User: The target is the DUF3293 domain-containing protein from Arenimonas.

Target sequence: MDPVRTYPPPAAMMQAFADAVYRVYDGDRAIPLYIGRANPALAALLARHGASHGGLVTGENPFGQVQSPEENATANQALREAIDAHGLARVDSDGGSEDGGWNEPGFMVIGGGDAVMDSLARRFRQAAWVRIDADGIPTLAPCRYPLAGEGDPPCWPAGILPASP

Starting minibinder: MRRRERRELRRQLERAARRQIRFLASVVEEYLEALKNGNLTEAERRYFRFMLIFAGEQLDKLHRKYEELFEKLDEEER

Here is the predicted structure of the unmutated complex.
């Protein structure tokens, strides 16, 4: 049986996420962060939790397909529950374009390795998640598709993709 | 709304629409290019086809969204 080849997201999507402004909400404090820029506040947050890494992930707009606010809220509730099931701490986060054209609420997951973060992001059909290392440096981690078992007919969870018109 | 504020809002909406359309068009182009590969498996071809369809649906939704917003601005001018 041949291995299933996987593909990264479109370059346009990766560039949009690289240019985005992200925020992590630590209590009443909003910590802005940018891909590739060291962030001592994020490093301190991780250290307070005894963690050496974390990541930002959202359940909104699977495959970049804009959903209703209700659908996005449902997806983020399921993501929150999935993070809690791993026993990992979380804080609220968001990411969006600098011009305000898009914004996606989500979570910073504290602890957990790349495998957990990739699994969470791919479960919600995200193009990427944001890896945060111990020094608070955020980097983009692309998600690759298709997933195993996502053949024809489509294996997409019903709650992530709209029904046919 | 005053006439000056309406013109500035219209310009903002036009810029946002152009950026979003250009973004989605670039996504569509990448999926179309991927589908030109004659060595794709059936599963890979189905994946790219679905992603192309999704991007096309987003372009349609975006077009309708901005048509409605511009129509509302025109009604307020009347």

All structures and binding outcomes here are computed rather than measured.

In the first trial, do the binder mutations V27→L, N39→D and Q58→N help or hurt?

Expert: They are predicted to hurt badly. In the starting binder, V27 rests against target P10 and M13, and the backbone of N39 hydrogen-bonds to target R5. Binder Q58 lies along target Q65 and V66, bonding to the latter's backbone. The variant cannot be placed reliably on the target, so its contacts are unknown and no single mutation can be blamed. The starting design remains the incumbent, the best so far.

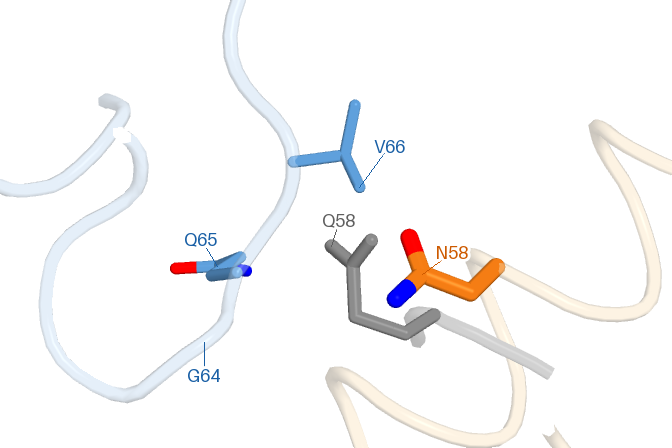
Q58→N is overlaid on the earlier pose near target G64, Q65 and V66, with the old side chain gray, the new one orange and target residues blue. Only one of the repeated predictions is pictured each time, with dashes for its possible hydrogen bonds; some don't hold up in repeat predictions, and the text doesn't count them.

User: How do Q20→M and Y47→F change affinity for the target?

Expert: They probably lower it sharply, and the prediction finds no convincing binding mode. Binder Q20 only grazes target G101, while Y47, on the binder's second helix, sits against target Y145 and P146. Phenylalanine keeps the ring but drops the hydroxyl, and methionine replaces a polar amide with a hydrophobic chain. Either loss of polarity could matter, but the contacts don't explain so large a drop. Neither mutation is kept.

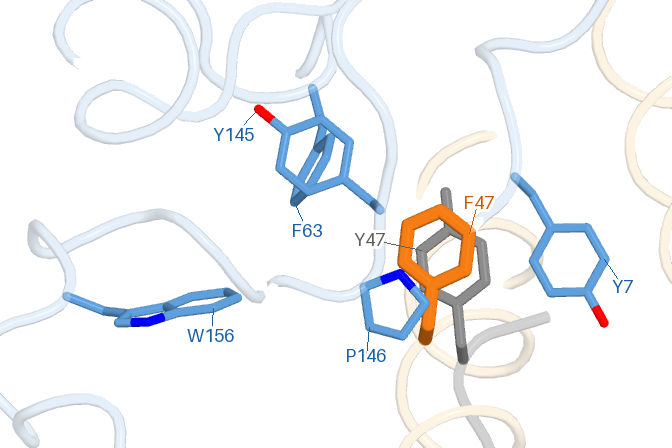
Y47→F is shown among target Y7, F63, Y145, P146 and W156.

User: Are R19→Y, Y47→I and F54→M likely to strengthen binding?

Expert: No, they are expected to weaken it greatly. In the incumbent, binder R19 forms a salt bridge with target D99, binder Y47 meets target Y145 and P146, and binder F54 meets target F63 and Q65. The variant has no dependable pose. Losing the charge pair or the ring at position 47 could be responsible, though the effects can't be separated. The incumbent stays.

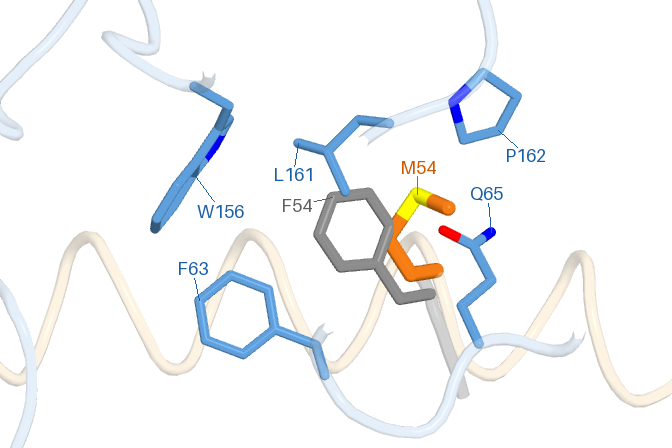
F54→M is overlaid on the earlier pose near target F63, Q65 and W156.

User: Verdict on A43→Y?

Expert: Neutral, by prediction. Binder A43 has no lasting contact, whereas tyrosine reaches target V4, P146 and W156, and binder F54 picks up target I160. However, binder R46 loses its salt bridge with target D152, and binder F50 leaves target P154. The gains and losses plausibly cancel, and the mutation is not adopted.

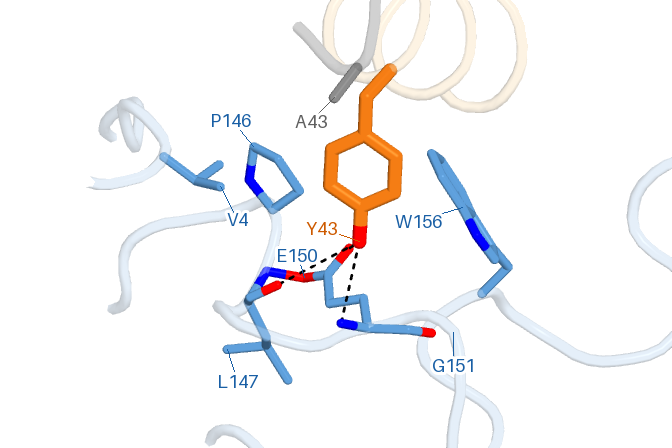
A43→Y is shown with target V4, P146, L147 and W156.

User: Do F50→E and F54→G help or hurt?

Expert: They help predicted binding. Binder F50 leans on target P154, but E50 has no steady partner. Binder F54 lies against target F63 and Q65, but G54 merely brushes Q65. Lost contacts don't explain a gain. Perhaps removing both bulky rings lets the second helix settle more comfortably against the target's loops. Both mutations enter the new incumbent.

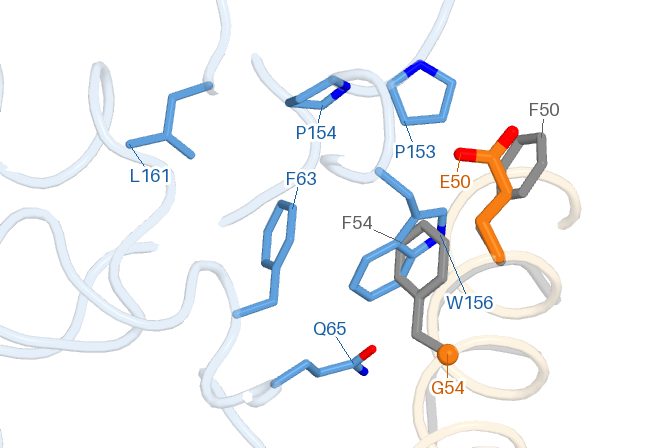
F50→E and F54→G are shown with target F63, Q65, P154 and W156.

User: How does Q58→N alone change affinity?

Expert: It raises the predicted affinity. Binder Q58 hydrogen-bonds to the backbone of target V66, while N58 bonds to the backbones of both G64 and V66 and stays against Q65. Elsewhere, binder Q20 settles onto target G101 and binder K61 onto target V66. Asparagine is one methylene shorter, which seems to position its amide better for this loop.

The mutation is carried forward. The first trial's loss therefore more likely involves V27→L or N39→D, although that binder also differs at positions 50 and 54.

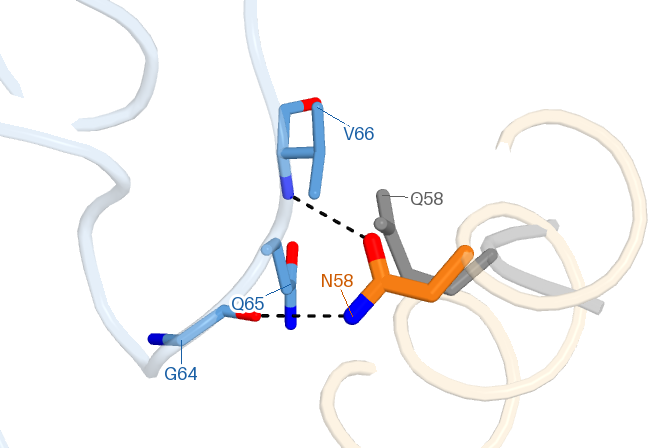
Q58→N is shown beside target G64, Q65 and V66.

User: Are A16→I, A43→Y and A55→T likely to strengthen binding?

Expert: Yes, the prediction favors them. Binder A16 scarcely reaches target D99, while the larger isoleucine rests against it. Binder Y43, unlike alanine, contacts target P146 and hydrogen-bonds to the backbone of L147. Binder position 55 has no stable contact before or after. The added contact surface may explain the gain, but no mutation earns the credit alone, particularly as A43→Y is neutral in its earlier trial. All three join the incumbent.

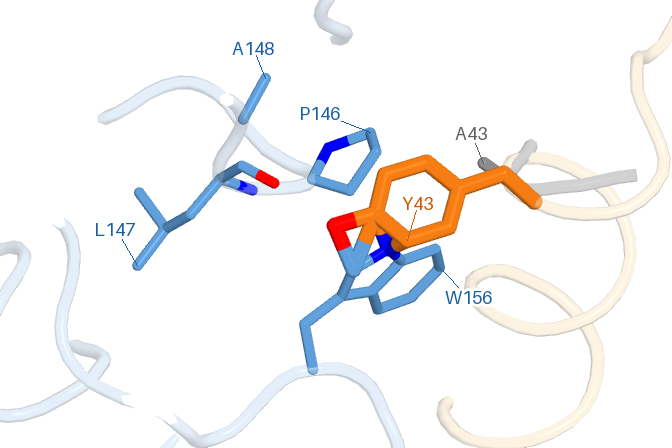
A43→Y is shown with target P146, L147, A148 and W156.

User: Verdict on E30→R with E50→W?

Expert: Strongly detrimental in the prediction, with no trustworthy complex. Binder E30 sits against target P10 and A11 and hydrogen-bonds to the backbone of A11 and A12, where a helix begins. Exposed backbone NH groups at a helix's start suit a carboxylate, so arginine is probably a poor match. Binder E50 only skims target Q65 and P157, and tryptophan might crowd that space. Either could contribute, and both are dropped.

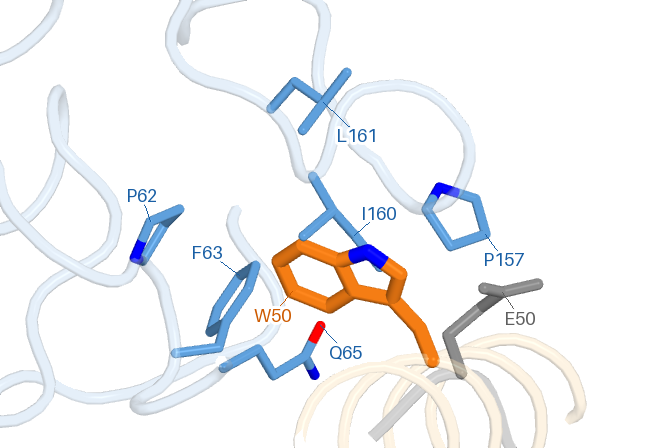
E50→W is overlaid on the earlier pose near target F63, Q65 and P157.

User: Do Y31→R, E44→H and F48→I help or hurt?

Expert: They hurt modelled binding severely. Binder Y31 covers target P10, and binder F48 rests on target Y7. Binder E44 lies against target R5 and Y7, forming a salt bridge with the arginine and a hydrogen bond with the tyrosine. The variant's placement is uncertain, but removing the acid and both rings plausibly loosens the hold on the target's N-terminal stretch. The incumbent stands.

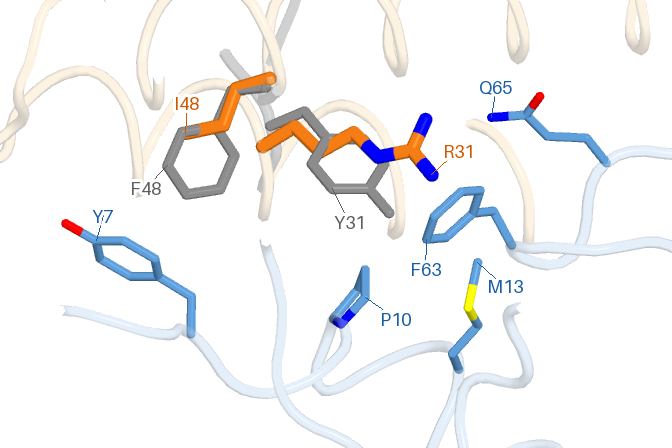
Y31→R and F48→I are overlaid on the earlier pose near target Y7, P10 and M13.

User: How does F23→Y change affinity?

Expert: It leaves the computed affinity about the same. Either ring, projecting from the binder's first helix, nestles against A12, M13 and A16 on a target helix. The shared ring appears to do the work on this nonpolar patch, with no evident benefit from the hydroxyl. The incumbent keeps F23.

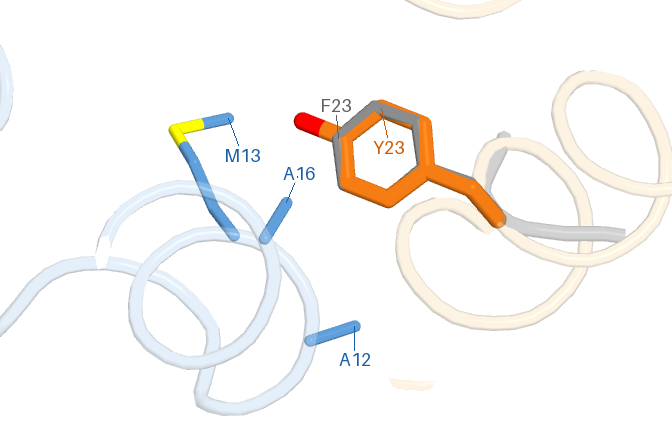
F23→Y is shown against target A12, M13 and A16.

User: Is Y43→T likely to strengthen binding?

Expert: No, it is predicted to be neutral. Threonine keeps the contact with target P146 but gives up the hydrogen bond to the backbone of target L147. Neither that bond nor the large ring seems essential, which cautions against crediting tyrosine for the earlier combined gain. Y43 stays in the incumbent.

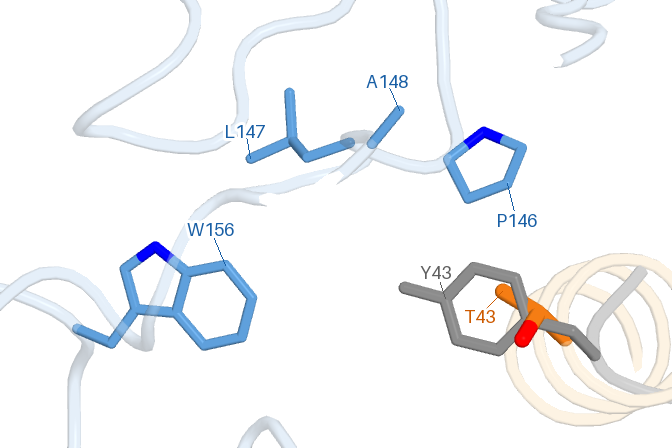
Y43→T is shown with target P146, L147, A148 and W156.

User: Verdict on F48→H with N58→V?

Expert: Highly detrimental to predicted binding. In the incumbent, binder F48 meets target Y7, while binder N58 lies along target Q65 and V66 and bonds to the backbones of G64 and V66. No reliable pose emerges for the variant. Valine's side chain cannot hydrogen-bond, and histidine is smaller and more polar than phenylalanine, so either site may suffer. Neither mutation is retained.

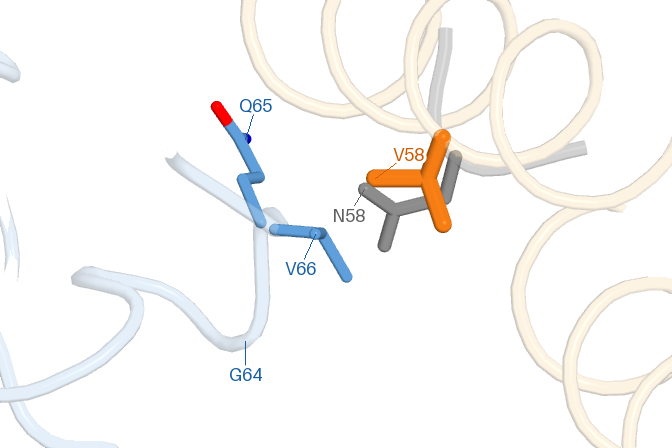
N58→V is overlaid on the earlier pose beside target G64, Q65 and V66.

User: Do Y43→K and E50→I help or hurt?

Expert: Neither, according to the prediction. Like tyrosine, binder K43 touches target P146 and hydrogen-bonds to the backbone of L147. Binder E50 makes glancing contact with target Q65 and P157, and I50 with Q65 alone. Both positions seem to tolerate quite different chemistry, and the incumbent is unchanged.

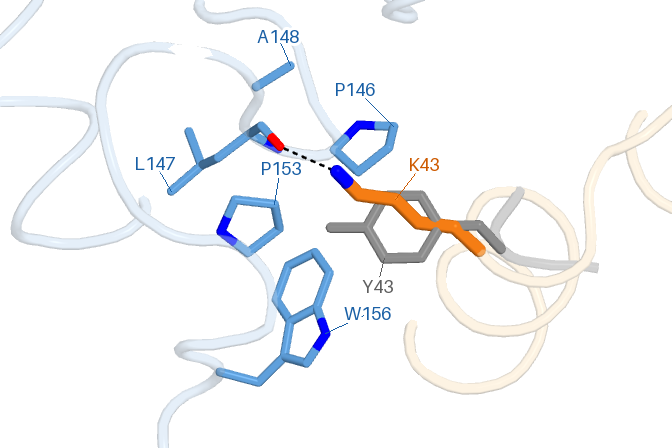
Y43→K is shown with target P146, L147, P153 and W156.

User: How do F23→I, Y31→P and Y47→I change affinity?

Expert: They are expected to lower it steeply. They remove the binder rings that face target A12, M13 and A16, target P10, and target Y145 and P146, respectively, and the variant has no well-defined placement. Branched isoleucine may not reproduce a ring's broad face, and proline could distort the binder's first helix. The share of each is unknown, and the incumbent holds.

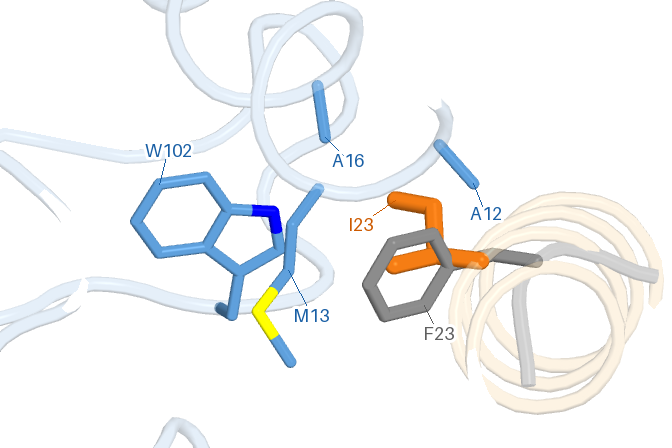
F23→I is overlaid on the earlier pose near target A12, M13, A16 and W102.

User: Are V27→F and E44→T likely to strengthen binding?

Expert: No, predicted binding is far weaker, with no credible pose. Binder V27 fits against target P10 and M13, where phenylalanine may be too large. Threonine at binder position 44 cannot keep the salt bridge to target R5 and may be too short to reach Y7. Both positions also change in earlier unfavorable trials, but never alone. These mutations are discarded.

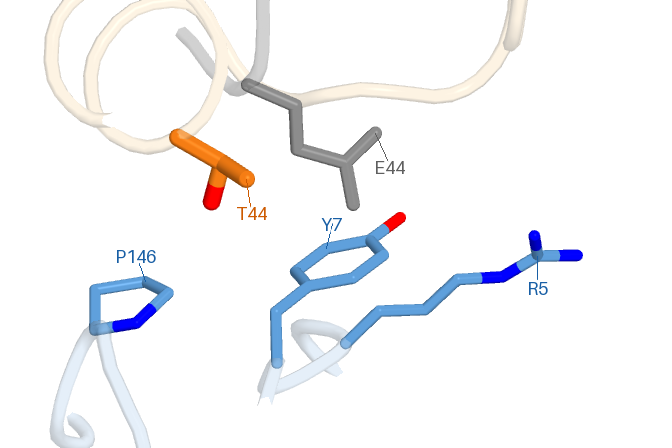
E44→T is shown with target R5, Y7 and P146.

User: Which design is best overall?

Expert: The incumbent from the seventh trial, predicted to bind far better than the start and with a confidently modelled interface. It carries A16→I, A43→Y, F50→E, F54→G, A55→T and Q58→N.

Final sequence: MRRRERRELRRQLERIARRQIRFLASVVEEYLEALKNGNLTEYERRYFREMLIGTGENLDKLHRKYEELFEKLDEEER

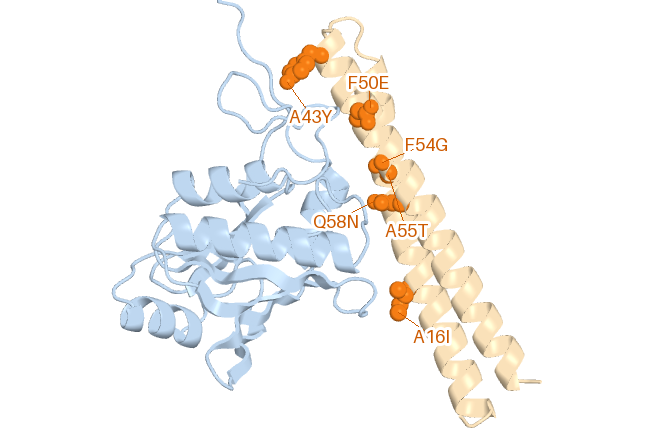
The whole final complex shows the target in pale blue, the binder in pale orange and the side chains that differ from the start as orange spheres.

User: What does this target want from a binder?

Expert: On the binder's first helix, the predictions favor a nonpolar face against target P10, A12, M13 and A16: phenylalanine or tyrosine at 23, compact valine at 27 and tyrosine at 31. Beside these, binder E30 caps the target helix. Binder I16 and positively charged R19 meet target D99, and binder Q20 bonds to the backbone of target G101.

On the second helix, they favor acidic E44 for target R5 and Y7, aromatic Y47 for target Y145 and P146, and aromatic F48 for target Y7. The clearest single gain is a short amide, N58, bonding to the backbone of target G64 and V66. Binder M51 on target F63 and binder K61 on target V66 are never varied, and the loop residue N39 engages target R5 through its backbone.

Binder position 43 accepts tyrosine, threonine or lysine, and 50 accepts glutamate or isoleucine. The predictions argue against keeping bulky rings at both 50 and 54, enlarging 27, removing the charges at 19, 30 or 44, stripping the rings from 23, 31, 47 or 48, or making 58 nonpolar. These warnings come from combined mutations, so each marks a likely risk rather than an isolated cause.